# Mutating an antibody Fv against a Peptoniphilus HNH domain

The target was an HNH domain-containing protein from Peptoniphilus, possibly just one domain of it. Its site combined a stretch of strand and loop near the N-terminus with a neighbouring helical surface.

Target sequence: MKERAECEICGRYDYLEEHHLIPGIANRKLSDKYKLRINVCRACHNKIHNEKELMNWSKKRGQKLFERKHSREEFIKVFGMSYL

Starting Fv: VH: QVQLVQSGAEVKKPGASVKVSCKASGYSSLTISINWVRQATGQGLEWMGWIVPLFGLAGYAQKFQGRVTMTRNTSISTAYMELSSLRSEDTAVYYCARGTEERRHHSYAYWGQGTTVTVSS VL: QSVLTQPPSVSAAPGQKVTISCSGSSSLIGANDVSWYQQLPGTAPKLLIYDNNKRPSGIPDRFSGSKSGTSATLGITGLQTGDEADYYCGTVDRSGGSSTVFGGGTKLTVL

In silico complex, binder last:
Amino acid sequence: MKERAECEICGRYDYLEEHHLIPGIANRKLSDKYKLRINVCRACHNKIHNEKELMNWSKKRGQKLFERKHSREEFIKVFGMSYL
Amino acid sequence: QVQLVQSGAEVKKPGASVKVSCKASGYSSLTISINWVRQATGQGLEWMGWIVPLFGLAGYAQKFQGRVTMTRNTSISTAYMELSSLRSEDTAVYYCARGTEERRHHSYAYWGQGTTVTVSS
Amino acid sequence: QSVLTQPPSVSAAPGQKVTISCSGSSSLIGANDVSWYQQLPGTAPKLLIYDNNKRPSGIPDRFSGSKSGTSATLGITGLQTGDEADYYCGTVDRSGGSSTVFGGGTKLTVL
Repeated sequence: MKERAECEICGRYDYLEEHHLIPGIANRKLSDKYKLRINVCRACHNKIHNEKELMNWSKKRGQKLFERKHSREEFIKVFGMSYL
Repeated sequence: QVQLVQSGAEVKKPGASVKVSCKASGYSSLTISINWVRQATGQGLEWMGWIVPLFGLAGYAQKFQGRVTMTRNTSISTAYMELSSLRSEDTAVYYCARGTEERRHHSYAYWGQGTTVTVSS
Repeated sequence: QSVLTQPPSVSAAPGQKVTISCSGSSSLIGANDVSWYQQLPGTAPKLLIYDNNKRPSGIPDRFSGSKSGTSATLGITGLQTGDEADYYCGTVDRSGGSSTVFGGGTKLTVL
């Protein structure tokens, strides 16, 4: 059963969608493995996928979360580049 | 230290619009919403709505739907609140406020100095 | 039309303790965290308490918060003349999405 929660971006109380911060076929599985996911409302999720500046923010956010526990060198090894 | 610096006082006639700015100085996250709260003389605090600067998404209190627009210019770290069809009861001090990374919503650690808007004939 | 109820005023002498209450519905105070703000005359509000009972850095421990059922309480001990201000509680109202709601405010007079 889906429950409403607070969007991690705007704070709106709504049904949320899971956004993988670093998208792409291979990167989606890696984002799951390293828990690089946020729960956001549909409006915020749509803007991330439709606006280049927000997708760039998303990738940088994913790298920042990864680097709380891992080095940048590890990030580049896993994801192939650095967004930071 | 985050500081929120607002535009100066405004005097308006009924029916006009006012646009108040709120510039975040110091280090500030563009994904934490800027909230607008007003206070009429001798009255309490009234929440008006929010905008997330990076996303440009805004939400408004039902009372202000149709009269308020919240916008931003991320290149100068500035949010705006525009209130149209002004009436005398819109005379108030208008504040911008925001949370922190640790408490992003509905609890405001940072406040602008306030902008007095006077609506008189 | 959600409302948070505070007494309009409270008073006490310097050095004493005062409490300020904030009452709401089960869907407001009962379900959501409460914040408290101090507003000195002519200034912007200042956050005193968040998440019911946590103090931001720089707020002295003579300010405290608690919540029980549908009521929240701000406590101030060791009252000083500089504590004379308006105090507001705040929480989230989720009934029409998410909005911030404030209590009507309590004027604290010291002596």

Antibody residues carry H: or L: for the heavy or light chain and are numbered sequentially along each; unprefixed residues are the target's. All structures and outcomes here were computed predictions, untested by experiment.

Initially, CDR-H2 lay against the helices and the Ile9–Cys10 loop, CDR-H1 touched Trp57, and CDR-H3 and CDR-L3 met the stretch from Glu6 to Tyr13. Each mutant was built on the best design so far, the template.

## 1. H:His105Phe and L:Arg94Gln

H:His105 packed against Glu6, Cys10 and Gly11 and hydrogen-bonded to the Gly11 backbone, while L:Arg94 salt-bridged Glu6 and touched Tyr13. The double mutant looked like an improvement in the prediction and became the template. Both polar links disappeared, but the phenylalanine added Ile9 and the glutamine kept Tyr13, whose backbone now bonded to L:Gly97 instead of L:Ser98. Better hydrophobic packing may have helped, though neither mutation was tested alone.

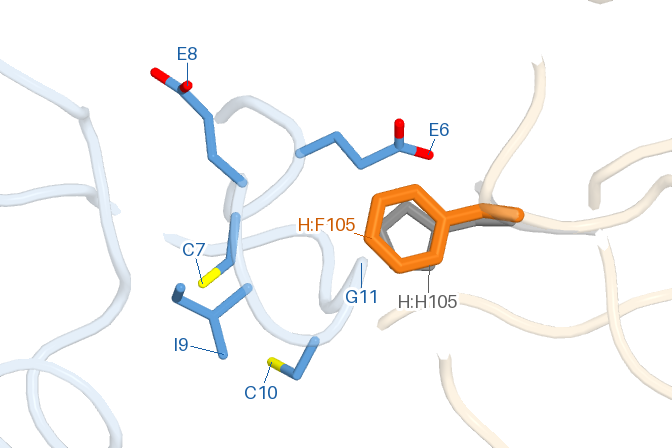
H:His105Phe beside Glu6 through Gly11, with the old side chain gray, the new one orange and target residues blue. These views use one predicted model apiece and draw its polar contacts as dashes; the discussion ignores those that don't recur across predictions.

## 2. L:Gly97Met

L:Gly97 made a backbone-to-backbone hydrogen bond with Tyr13. With methionine swapped in, predicted binding ended up much like that of the template, which was retained. The bond was lost and methionine only grazed Arg12, suggesting that this bond was dispensable.

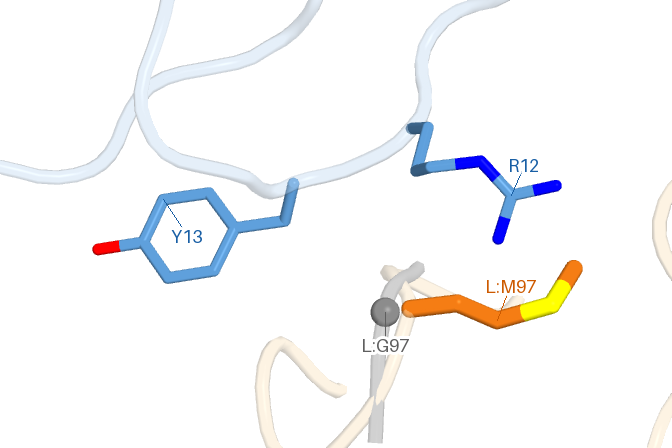
L:Gly97Met near Arg12 and Tyr13.

## 3. H:Leu54Ile

H:Leu54, in CDR-H2, rested against the target's helical Leu54 and Trp57. The isoleucine variant was predicted to bind far less avidly and was dropped. It kept Trp57 but lost the target's Leu54, probably because branching nearer the backbone spoiled a close hydrophobic fit.

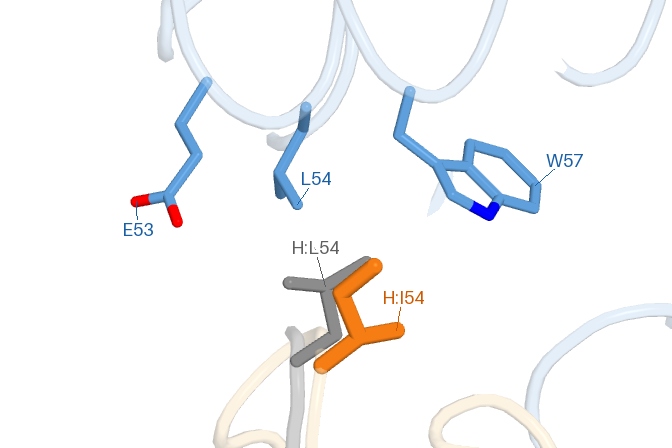
H:Leu54Ile near the target's Glu53, Leu54 and Trp57.

## 4. H:Thr31Asp

H:Thr31, in CDR-H1, leaned on Trp57. There was reason to expect stronger binding with aspartate, and this mutant became the template. Aspartate kept the packing, hydrogen-bonded to Trp57 and salt-bridged Arg61, so a carboxylate plausibly suited the indole and the nearby positive charge. Elsewhere, H:Phe105 traded Glu6 for Glu8, H:His106 bonded to Glu6, and H:Arg104 approached Arg61.

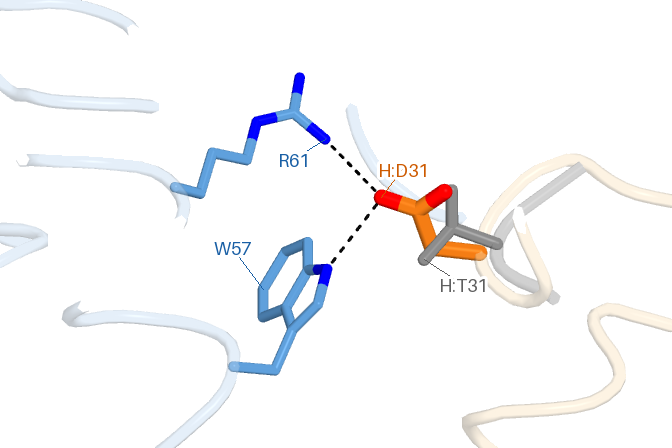
H:Thr31Asp beside Trp57 and Arg61.

## 5. H:Leu57Ile and H:Phe105Trp

H:Leu57 contacted Ala43, Cys44 and Lys47, while H:Phe105 covered Glu8 through Gly11. Honestly, this mutant looked like a large step backward in the prediction, and it was discarded. Isoleucine kept only Lys47, tryptophan lost Glu8, H:Val52 left Cys10 and H:Phe55 left Cys44. A new salt bridge from H:Glu101 to Arg61 apparently could not offset the looser packing, for which either mutation might have been responsible.

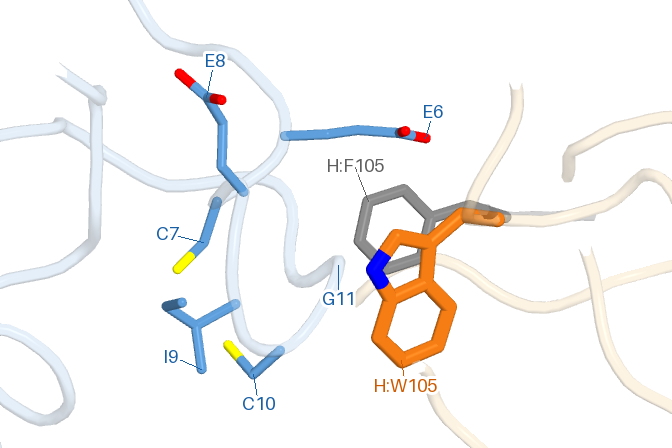
H:Phe105Trp beside Glu6 through Gly11.

## 6. L:Ser98Gly

L:Ser98, in CDR-L3, hydrogen-bonded to Glu6 and the Gly11 backbone and lay against Arg12 and Tyr13. With glycine swapped in, the Fv ended up a stronger predicted binder and became the template. Glycine merely brushed Tyr13, while H:Phe105 regained Glu6 and H:His106 lost its bond there. The contacts did not readily explain the gain; glycine may have relieved crowding or loop strain.

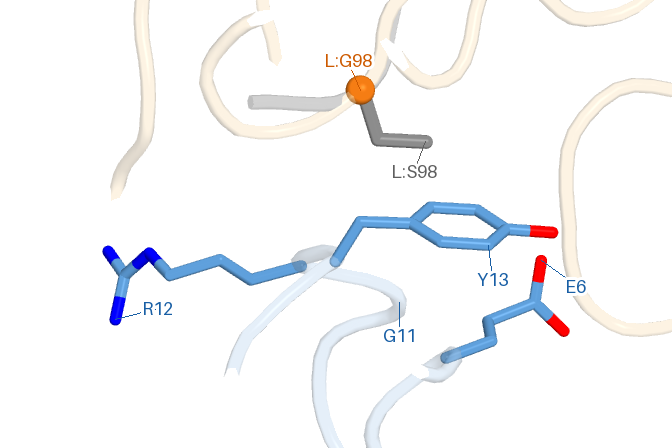
L:Ser98Gly near Glu6, Gly11, Arg12 and Tyr13.

## 7. L:Gly96Ala

L:Gly96 scarcely reached Arg4. The alanine variant was expected to bind about as well as the template and was not kept. It made only glancing contact with Arg12, consistent with a position on the rim.

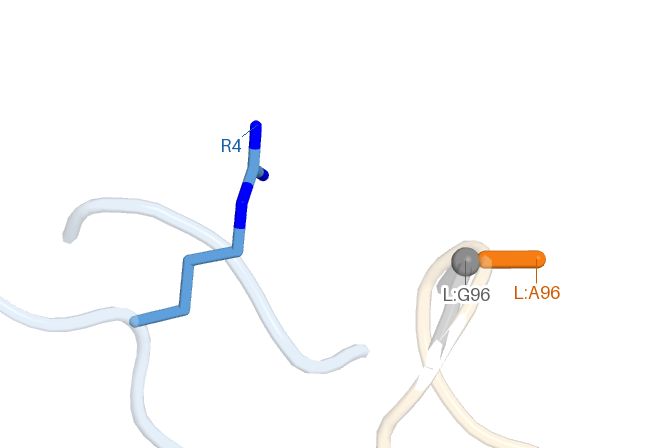
L:Gly96Ala near Arg4.

## 8. L:Gln94Arg and L:Gly97Asn

L:Gln94 touched Tyr13 and bonded through its backbone to Arg4, while L:Gly97 paired with the Tyr13 backbone. There was reason to expect neither stronger nor weaker binding, so the template stood. Arginine exchanged the Arg4 bond for one to Tyr13, and asparagine added bonds to Arg12 and the Tyr13 backbone. These bonds may only have repaid the cost of displacing water.

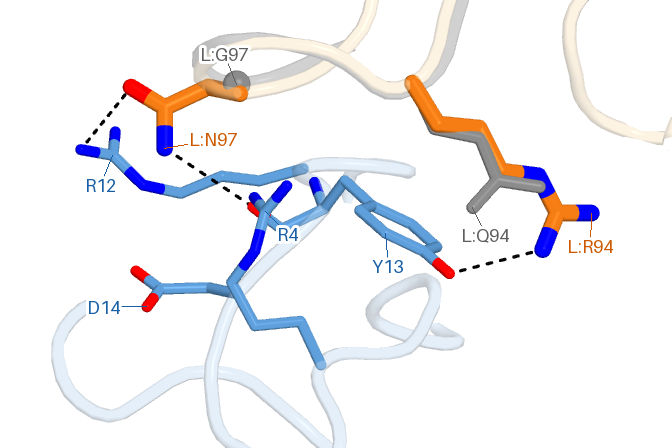
L:Gln94Arg and L:Gly97Asn among Arg4, Arg12, Tyr13 and Asp14.

## 9. H:Arg104Lys

H:Arg104, in CDR-H3, sat close to the similarly charged Arg61. The lysine mutant looked like a wash in the prediction and was set aside. Lysine left a positive charge near Arg61, so any repulsion presumably persisted.

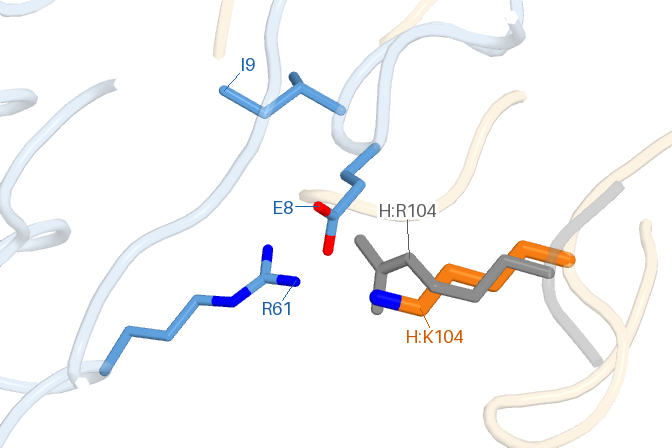
H:Arg104Lys near Glu8, Ile9 and Arg61.

## 10. H:Phe105Lys

H:Phe105 lay across Glu6 and Glu8 through Gly11. Swapping in lysine gave a far weaker predicted binder, which was dropped. Lysine bonded to the Glu8 backbone, and H:His106 to Glu6, but position 105 no longer reached Ile9. A flexible, charged chain was probably a poor substitute for a flat, nonpolar ring over this loop.

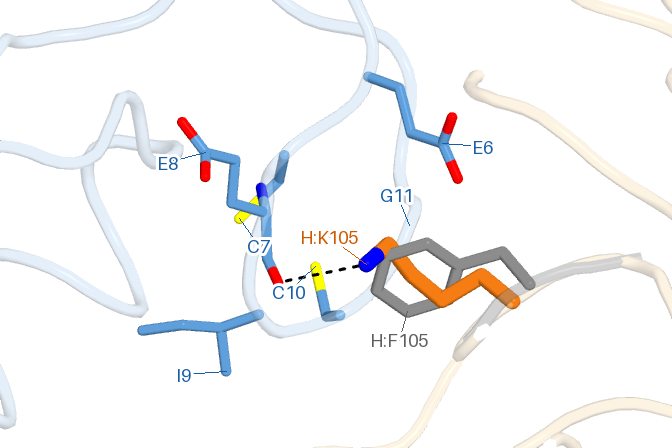
H:Phe105Lys beside Glu6 through Gly11.

## 11. H:Leu57Pro

H:Leu57 packed against the helix bearing Ala43, Cys44 and Lys47. The proline variant was predicted to bind less avidly than the template and was discarded. Proline made no lasting target contact, and H:Phe55 lost Cys44, suggesting that the short ring left this helix poorly covered.

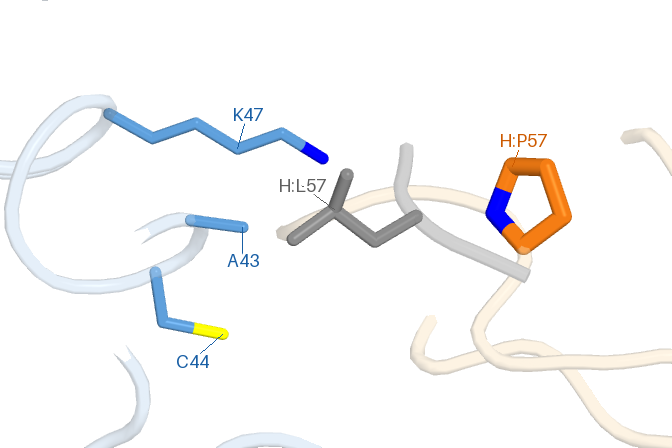
H:Leu57Pro near Ala43, Cys44 and Lys47.

## 12. H:Phe105Ile and L:Gly98Gln

H:Phe105 covered Glu6 and Glu8 through Gly11, whereas L:Gly98 just grazed Tyr13. There was reason to expect much weaker binding from the pair, and the template stayed. Isoleucine held only Glu6 and Gly11, although H:Val52 picked up Ile9. Glutamine packed along Gly11 to Tyr13 and bonded to the Gly11 backbone. Losing the ring, the glycine or both could have done the damage.

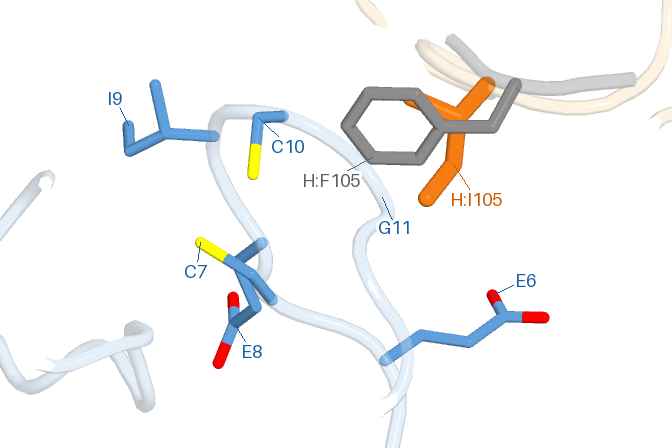
H:Phe105Ile beside Glu6 through Gly11.

## 13. H:Phe105Lys and L:Gly97Gln

In the template, H:Phe105 spanned the Glu8–Cys10 loop and L:Gly97 held the Tyr13 backbone. This mutant looked like a major predicted setback and was not kept. Lysine bonded to the Glu8 backbone but packed only against Glu6 and Gly11, while glutamine traded the Tyr13 bond for one to Arg12. Given mutant 10, the lysine alone probably sufficed to explain the loss.

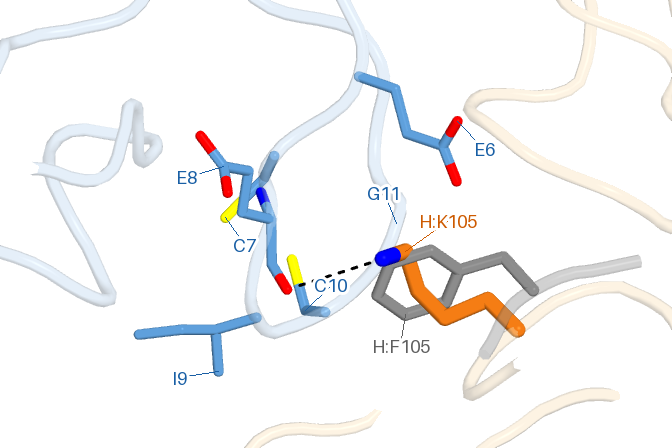
H:Phe105Lys with Glu6 through Gly11.

## 14. H:Leu57Lys

H:Leu57 met Ala43, Cys44 and Lys47. With lysine swapped in, modelled binding ended up about level with the template, which remained in place. Lysine packed against Cys10 and Cys44, its methylenes probably standing in for leucine. Unlike isoleucine and proline, it preserved contact with Cys44.

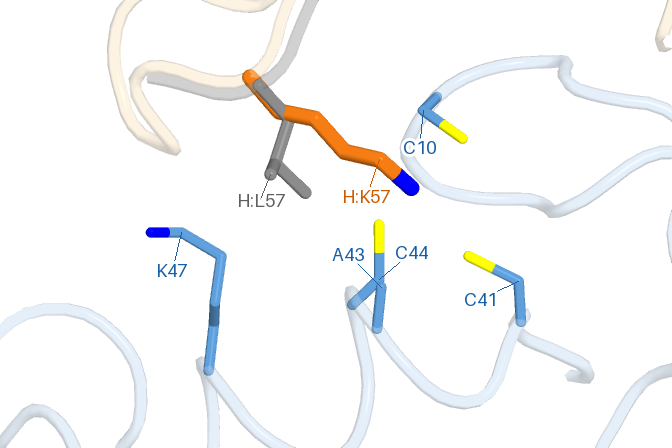
H:Leu57Lys among Cys10, Cys41, Ala43, Cys44 and Lys47.

## 15. L:Gln94Lys

L:Gln94 rested on Tyr13, its backbone bonded to Arg4. The lysine variant was expected to bind about as well as the template and was not adopted. Both contacts survived, presumably because neither needed the side-chain amide.

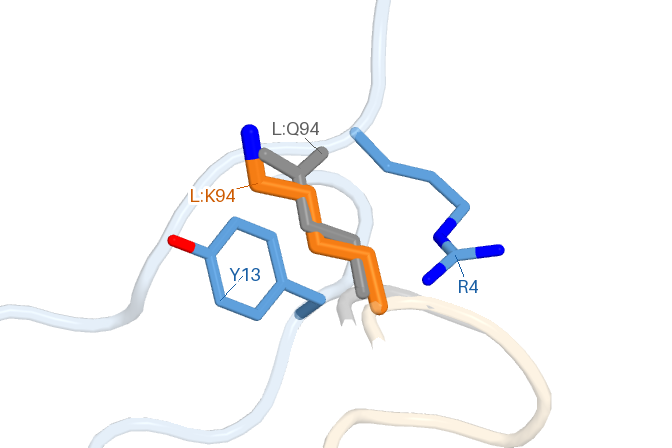
L:Gln94Lys near Arg4 and Tyr13.

## 16. L:Gln94Ser

Serine shortened the same glutamine, which touched Tyr13 and Arg4. There was reason to expect little change in binding, and the template stood. Serine kept Tyr13 but lost the Arg4 bond, which therefore seemed to contribute little.

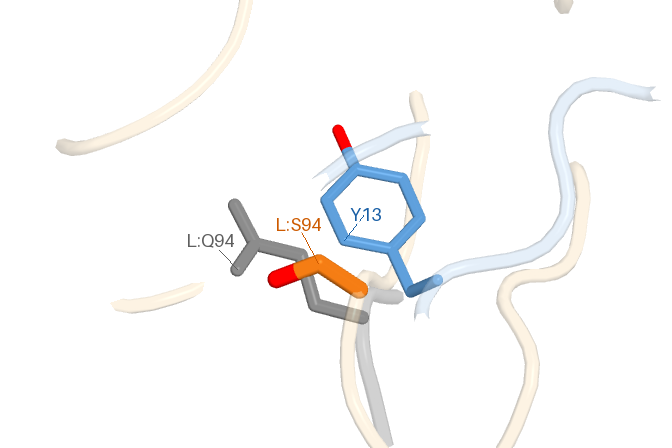
L:Gln94Ser beside Tyr13.

## 17. H:Val52Tyr

H:Val52, in CDR-H2, sat against Cys10. Honestly, the tyrosine mutant looked like a long step backward in the prediction, and it was dropped. Tyrosine contacted Ile9 and Cys10 and bonded to the Ile9 backbone, but H:Asp31 lost Trp57 and H:Phe105 lost Glu8. Its bulk probably pushed the neighbouring loops out of position.

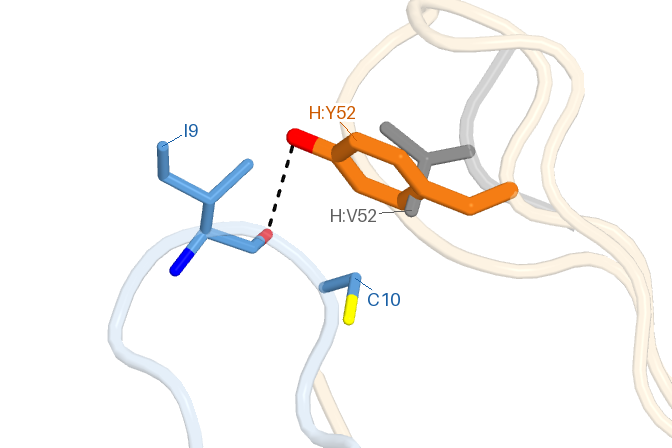
H:Val52Tyr beside Ile9 and Cys10.

## The final design and what the target wants

Mutant 6 was the best overall, carrying H:Thr31Asp, H:His105Phe, L:Arg94Gln and L:Ser98Gly. It was predicted to bind far better than the starting Fv, with a confidently modelled interface.

Final Fv: VH: QVQLVQSGAEVKKPGASVKVSCKASGYSSLDISINWVRQATGQGLEWMGWIVPLFGLAGYAQKFQGRVTMTRNTSISTAYMELSSLRSEDTAVYYCARGTEERRFHSYAYWGQGTTVTVSS VL: QSVLTQPPSVSAAPGQKVTISCSGSSSLIGANDVSWYQQLPGTAPKLLIYDNNKRPSGIPDRFSGSKSGTSATLGITGLQTGDEADYYCGTVDQSGGGSTVFGGGTKLTVL

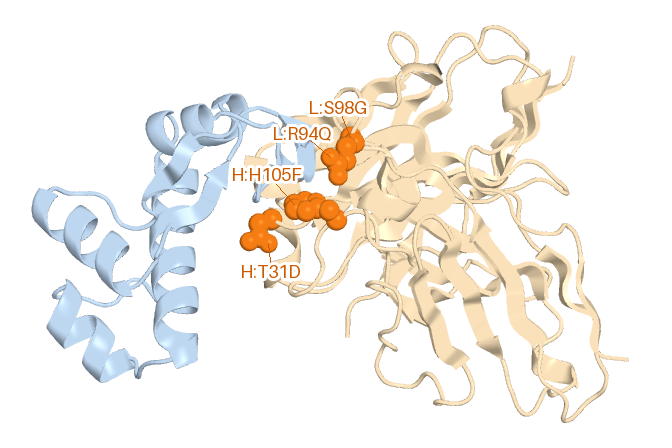
The final complex, with the target pale blue, the binder pale orange and the mutated side chains as orange spheres.

The predictions favored a closely fitted, hydrophobic heavy-chain core. H:Phe55 bridged Ile9 and the helices, and H:Trp50 covered Cys10 and Arg12, though neither was varied. Around them, the preferences were phenylalanine at H:105 over the Glu8–Cys10 loop, compact valine at H:52, leucine at H:54, and a side chain that reached Cys44 from H:57, either leucine or lysine. Aspartate was favored at H:31, where its Trp57 hydrogen bond persisted in the final model although the Arg61 salt bridge did not.

On the light chain, the predictions favored glycine at L:98 and tolerated changes at L:94, L:96 and L:97. They disfavored lysine at H:105, a bulky ring at H:52, isoleucine at H:54 and proline at H:57, and extra hydrogen bonds did not make up for disturbed core packing.